# Designing a minibinder for a Klebsiella CHAP domain-containing protein

The target is a CHAP domain-containing protein from Klebsiella.

Target sequence: MPNGYDLIDAARSQLNVKEEPLNSNSGPMVNTYLDYVGSPSGSPWCMAFVYWCSCQADIPGLPKTASVAKFYQESLALGKIISISDIAVGDIVLRVDYPVQANGQKPGDHAGIYTGTVDGVPQYISGNTISGKDSKNDGTSSYVDEHEMKHFNYAARFW

Starting binder: MKTATEGARESFEQLKELRKEAEKKPSPEVDEALDELEDAFEFAARAVKNSGDSPDAEDFQEIYRRFENFERLYKRLARLLGLLR

Computed backbone of the complex, before any changes:
């Protein structure tokens, strides 16, 4: 029976997948994720990555879209949205229309898969992410990475 | 001519070096300032990515604005750490 760990396993198999060329929203695996949701090469791809992972994990029923906002709305209509305070390892975490922060920044929509905590700090895996904390990247590429979870307001569970 | 991507890389190297100094002097105030700086970098780097291969003038203005904020927060943390006069 598929579960949240199957979703995480699929996501972790893709760690360090990156765009080719840089800043293109494109590349062999990036295009594969986008093809799974029927979006053209060059589209933002974090939600497509989550959908691809669900297909690898044999988890049915996810809305087939590259749009985080559309995914949220359709998942809500399906009764699949969970409070962010009730997440379990393997849940899909969503940032949708997150409020402007005190520093004037508005975090963009994003999606990934919750992997648990490290020293009390929640972690997640996502595609199309840039992290100021990751000392291994060149600071400009987006890629599949696992790191600290910030600024998420919803979750979804399809397993 | 330095590209926006090259500029972002340089800013990230600055960030990594300053993080090492912050780790020598941990405090709630330093930790918060570092988090703000990291968020500002991510926000600025996203603008570079969104501009693609051929940024127009509006893209460059947004990139500049975000990196100006990054530099302001970089200096704030550096002062907090005693590394700027």

All structures and outcomes here are computed predictions, and none is confirmed by experiment.

## Helix 1 and the target loop around Gly132

With the starting binder as the template, what do F12H and D31K do?

Prediction: They are tolerated, and the template is unchanged. Binder Phe12 rests against target Gly132, Asn137, Asp138 and Gly139. Histidine keeps only Asn137 but hydrogen-bonds to its backbone, perhaps an even trade. Binder position 31 makes no lasting contact either way.

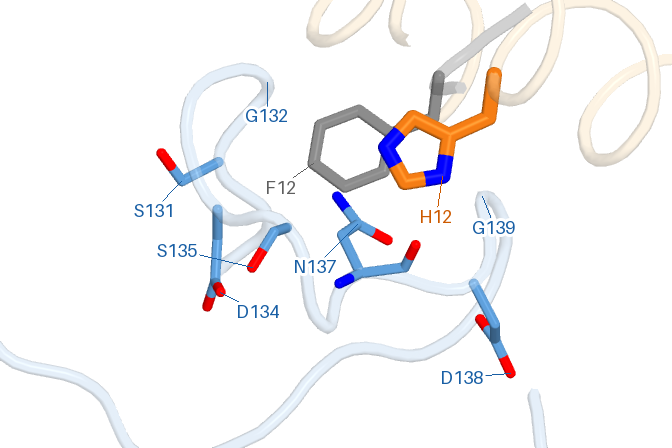
F12H near target Gly132 and Asn137 to Gly139, with the old side chain gray, the new one orange and target residues blue. These views use one predicted model apiece and draw its polar contacts as dashes; the description keeps to bonds found in a majority of the models.

How does a mutant with T5S, F12M and E38K fare?

Prediction: It is inferior by the score and is set aside. It cannot be placed reliably, so its contacts are unknown. In the template, Thr5 hydrogen-bonds to target Asn23 and Glu38 pairs with target Lys133, which a lysine might repel.

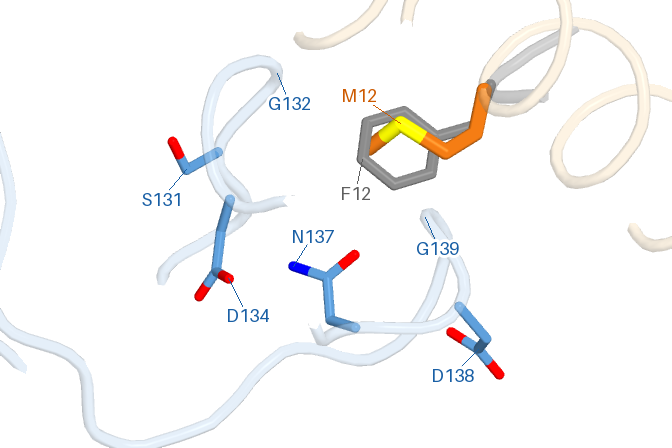
F12M, superimposed on the template's pose, near target Gly132 and Asn137 to Gly139.

What if F12H comes with R46Q and R66Y?

Prediction: The combination is advantageous and becomes the template. Binder His12 hydrogen-bonds to the target backbone at Gly139, and Gln46 preserves arginine's bond to the backbone of target Asn128. Binder Tyr66 reaches the backbone of target Lys106, where arginine had no stable partner. Since F12H brings no gain alongside D31K, the other two substitutions may matter more.

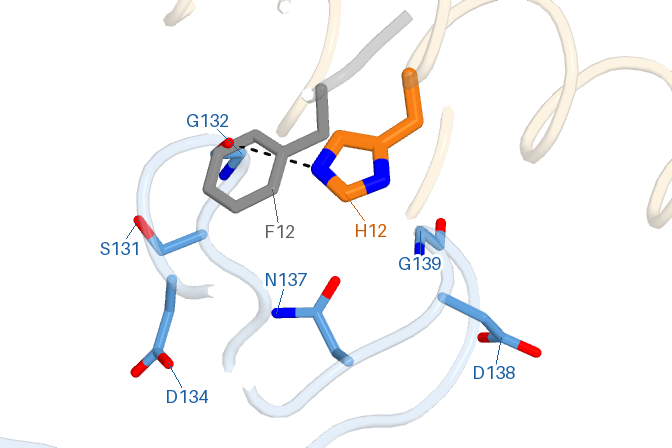
F12H beside target Asp138 and Gly139.

## Helix 2 and its neighbours

What follows from R19A, D39N and A45K?

Prediction: They are very damaging, so the template stays. Binder Ala19 loses arginine's bond to the backbone of target Gly132, and Asn39 reduces a salt bridge with target Lys150 to a hydrogen bond. Binder Lys45 adds backbone bonds to target Gly139 and Thr140, but its bulk may disturb nearby packing.

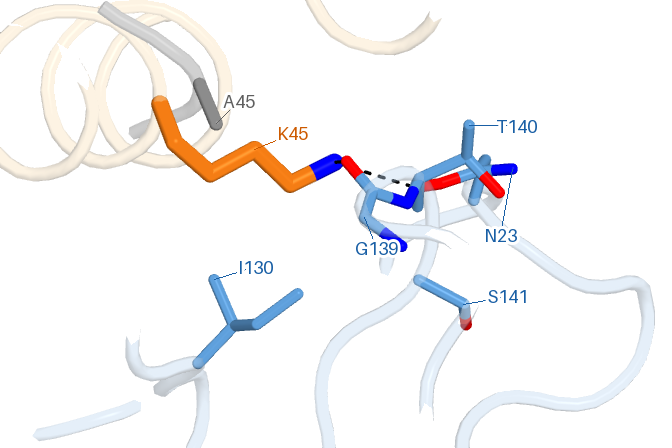
A45K near target Ile130, Gly139 and Thr140.

How do D35L, F41Y and L73V compare with the template?

Prediction: The mutant is far inferior by the score, and its placement is uncertain. Leucine cannot keep binder Asp35's salt bridge to target Lys150. Binder Phe41 lies against target Ile130, Gly132 and Gly139, where an extra hydroxyl may not fit, and valine shortens the side chain touching target Gln105.

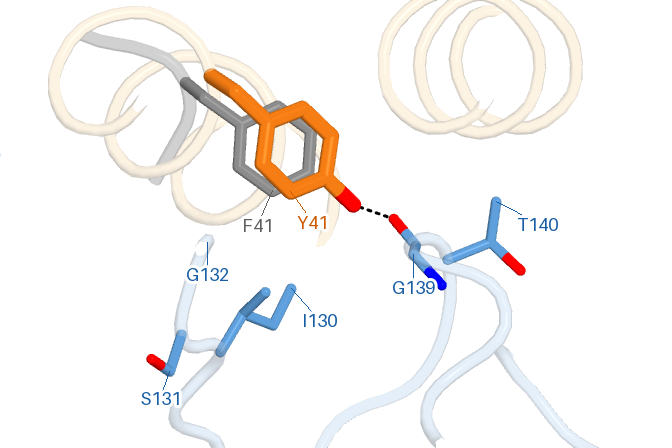
F41Y near target Ile130, Gly132 and Gly139.

What is the effect of A8L and K16Q?

Prediction: Binding is expected to be much tighter, and this mutant becomes the template. Direct contacts explain little: binder Leu8 only grazes target Gly139, much as alanine does, and Gln16 newly brushes target Asp134 and Ser135. The interface may settle differently, since binder His12 moves its hydrogen bond to the backbone of target Asp134, and Gln46 switches to target His110.

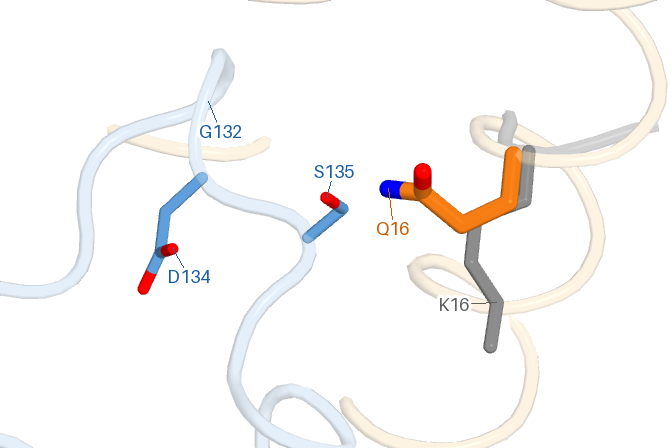
K16Q near target Gly132, Asp134 and Ser135.

## Helix 3 and the preceding loop

What happens with D53P and Y66K?

Prediction: They are tolerated, though not carried forward. Binder Pro53 still touches target Gly42 but loses the backbone hydrogen bond, consistent with proline's lack of an amide hydrogen. Binder Lys66 keeps the bond to the backbone of target Lys106, so that contact does not require a ring.

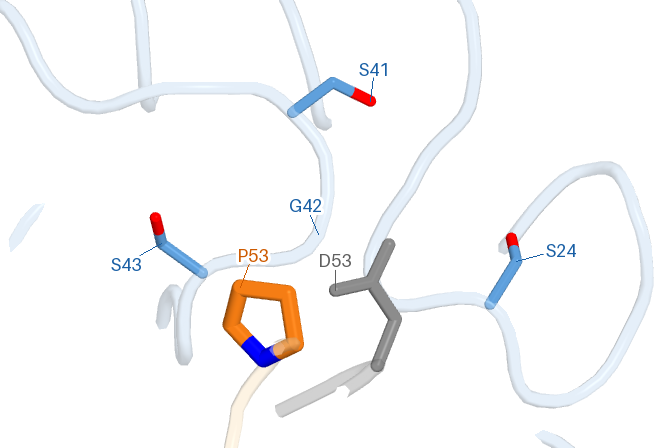
D53P beside target Ser41, Gly42 and Ser43.

And with N69Y and L73S?

Prediction: The mutant is about level by the score, and the template stands. Binder Ser73 gives up leucine's contact with target Gln105. Binder Tyr69, reaching further than asparagine, lies against Gln105 and bonds to the backbone of target Gly104, so gain and loss may cancel.

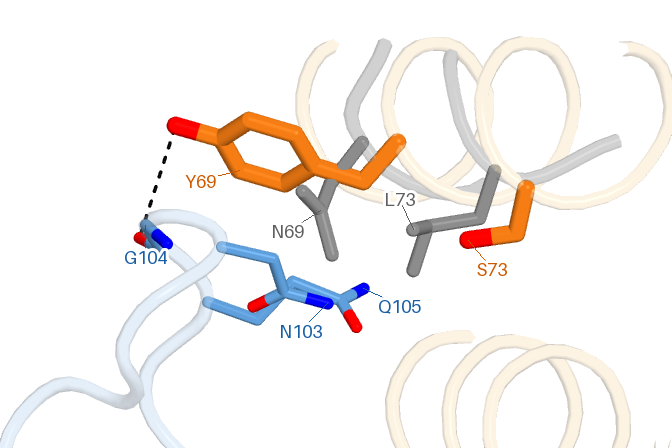
N69Y and L73S beside target Asn103, Gly104 and Gln105.

## The binding face of helix 2

What do A40L and K49E do?

Prediction: Modelled binding is much weaker. Binder Lys49 forms a salt bridge with target Glu19 and hydrogen bonds with target Asn23 and Asn25. Glutamate loses these side-chain interactions and sets a negative charge beside Glu19. That repulsion probably outweighs binder Leu40's closer packing against target Gln105.

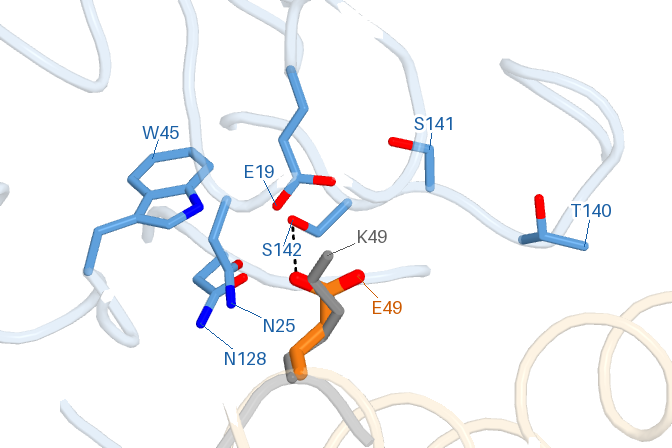
K49E near target Glu19, Asn25 and Ser142.

How does the pair E42D and Q46E fare?

Prediction: It is inferior by the score. The shorter binder Asp42 keeps the backbone bond to target Gly132 but no longer touches Ser131. Binder Glu46 leaves target His110 for a salt bridge with Arg95 and a backbone bond to Gly108, which apparently do not make up the losses.

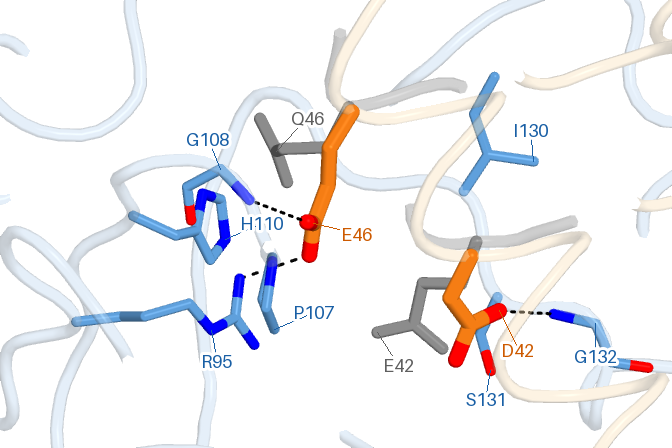
Q46E and E42D with target Arg95, His110, Ser131 and Gly132.

What if Q46E is paired with N50K instead?

Prediction: This is severely damaging. Binder Glu46 again trades target His110 for Arg95, while Lys50 loses asparagine's bond to the backbone of target Asp109 and only skims Pro44. Both Glu46 mutants fall behind, suggesting that a neutral amide suits this site better, although neither isolates the substitution.

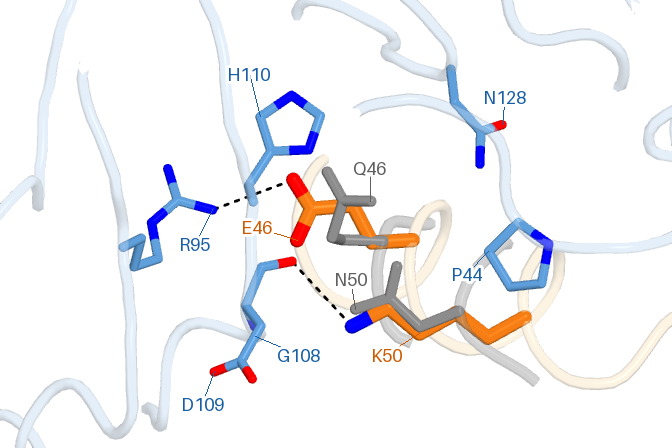
Q46E and N50K with target Pro44, Arg95, Asp109 and His110.

## The periphery of helices 1 and 3

What comes of G7K and E62R?

Prediction: The mutant is superior by the score and becomes the template. Neither position holds a target contact before or after, so the cause is unclear. The effect may be indirect: binder Phe43 gains packing against target Gln101 and Asn103, and binder Gln46 against target Gly108.

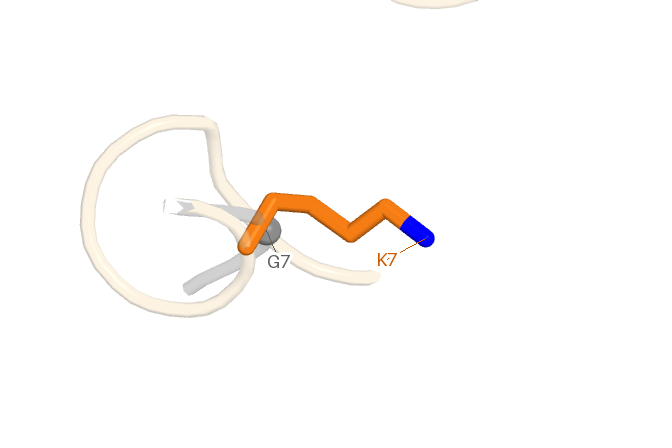
G7K, with no target residue near enough to draw.

## Packing and polar contacts across the helices

How do F41L and Y66R affect the design?

Prediction: They are highly damaging. Binder Phe41 covers target Ile130 and Gly132, whereas leucine hardly reaches Gly132, and neighbouring binder Glu42 loses its bond there. Binder Arg66 retains the backbone bond to target Lys106, as the tolerated lysine does, making the lost ring at position 41 the likelier cause.

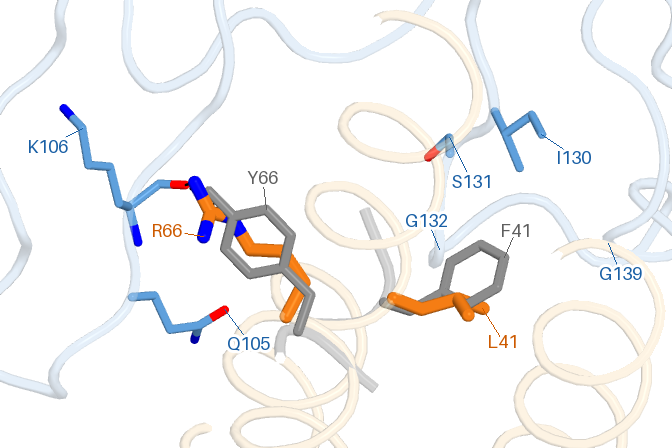
F41L and Y66R with target Lys106, Ile130 and Gly132.

What about K49A with Y66L?

Prediction: Much weaker binding is expected. Binder Ala49 keeps only its backbone bond to target Asn25, and Leu66 touches target Gln105 but no longer bonds to Lys106. No repulsion is introduced here, which suggests that binder Lys49's network is valuable in itself, though Y66L may share the cost.

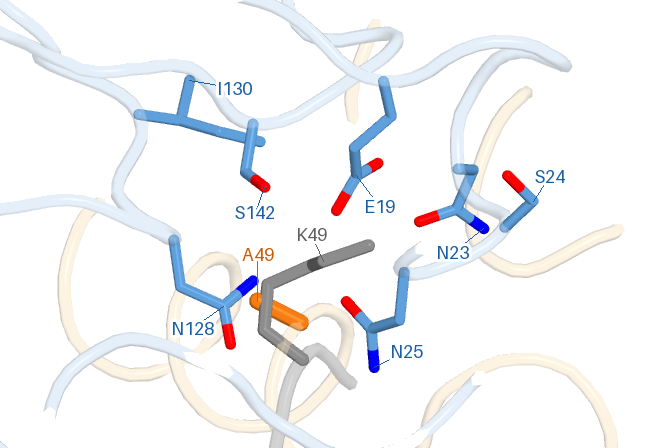
K49A near target Glu19, Asn23 and Asn25.

Where do Q16H and V48N leave the design?

Prediction: It is inferior by the score, despite new hydrogen bonds. In the template, Gln16 now bonds to the backbone of target Gly132, and histidine moves that bond to Asp134. Binder Asn48 gains a bond to target Asn23, which valine only brushes. These contacts do not clearly explain the decline.

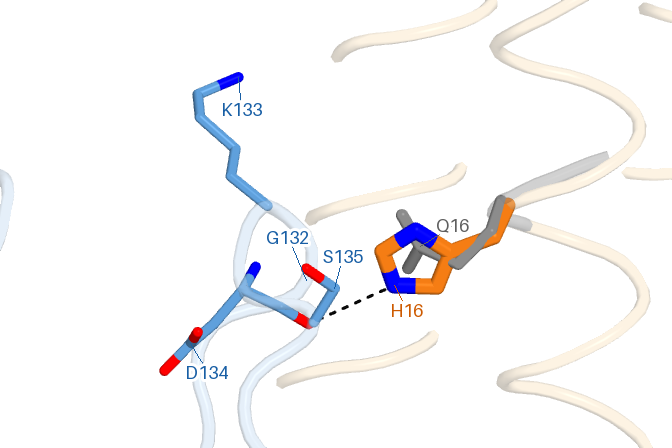
Q16H beside target Gly132, Asp134 and Ser135.

What results from T5H, E42Q and F43L?

Prediction: The mutant is far inferior by the score. Binder His5 loses threonine's hydrogen bond to target Asn23, and Gln42 bonds to the target backbone at Ile130 instead of Gly132. Binder Leu43 keeps target Gln105, Pro107 and His151 but misses Gln101 and Asn103, perhaps because it is smaller than the ring.

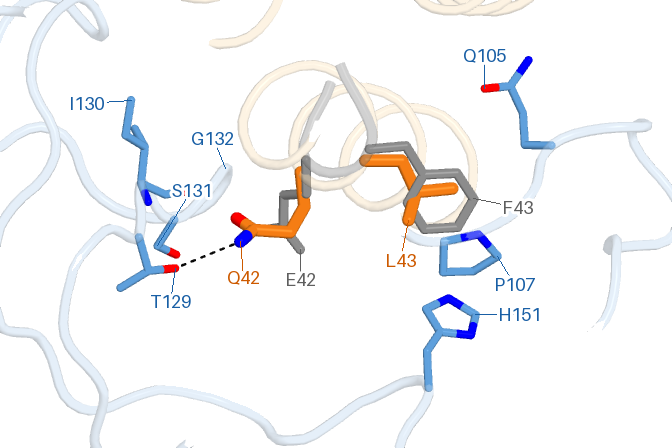
F43L and E42Q with target Gln105, Pro107, Ile130 and His151.

How does a mutant with L15Y, F43D and R65K compare?

Prediction: Computed binding is far weaker. Binder positions 15 and 65 keep similar contacts, with target Gly132 and Gln105 respectively. Binder Asp43 retains only target Pro107 from phenylalanine's broad patch, so putting a small charged group there is the most plausible cause.

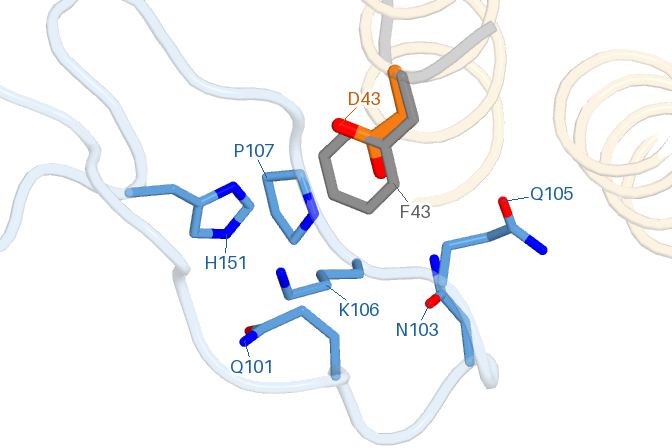
F43D near target Gln101, Asn103, Gln105, Pro107 and His151.

What do R9N and N50T do?

Prediction: They are strongly damaging. Binder Asn9 loses arginine's salt bridge with target Asp138, and nearby His12 loses its backbone bonds to the same target loop. Binder Thr50 touches target Pro44 but forfeits the bond to Asp109. Either substitution could account for the drop.

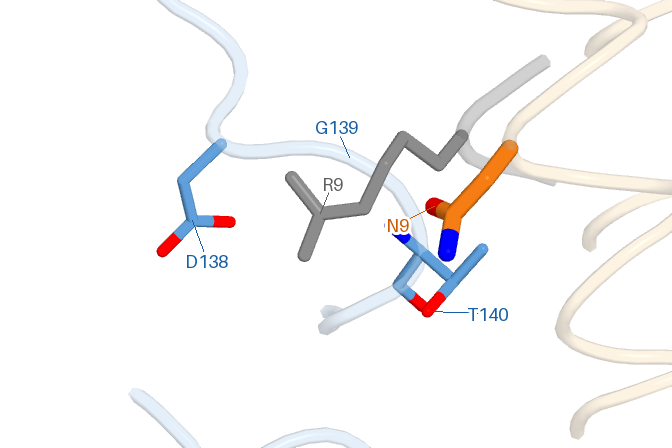
R9N beside target Asp138, Gly139 and Thr140.

## The whole interface

The best design carries G7K, A8L, F12H, K16Q, R46Q, E62R and R66Y. It is far superior to the start by the score, and its interface is predicted with confidence.

Final binder: MKTATEKLRESHEQLQELRKEAEKKPSPEVDEALDELEDAFEFAAQAVKNSGDSPDAEDFQRIYRYFENFERLYKRLARLLGLLR

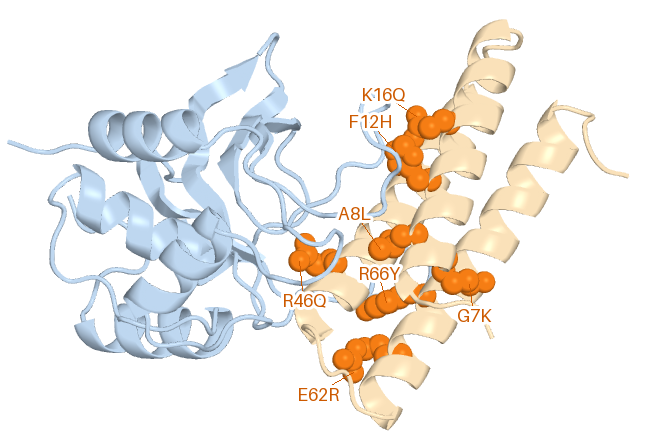
The final complex, with the target pale blue, the binder pale orange and side chains that differ from the start as orange spheres.

The predictions favor an interface centred on binder helix 2, although individual roles are inferred from grouped substitutions. Phenylalanine suits position 41, against target Ile130 and Gly132, and position 43, against the patch around target Pro107. Binder Lys49 supplies a positive charge for target Glu19, while acidic residues at 35, 38 and 39 meet target Lys133 and Lys150. Binder Glu42 bonds to target Gly132, and neutral amides at 46 and 50 suit target His110 and the Asp109 backbone.

On the flanking helices, the predictions favor binder Arg9 opposite target Asp138, and hydrogen-bond donors at 12, 16, 19 and 66 that reach the target backbone. Binder positions 53, 69 and 73 appear to allow some variation. The changes to avoid are shrinking the two phenylalanines, removing or reversing paired charges, placing an acid at 46, and giving up established contacts merely to gain a new hydrogen bond or salt bridge.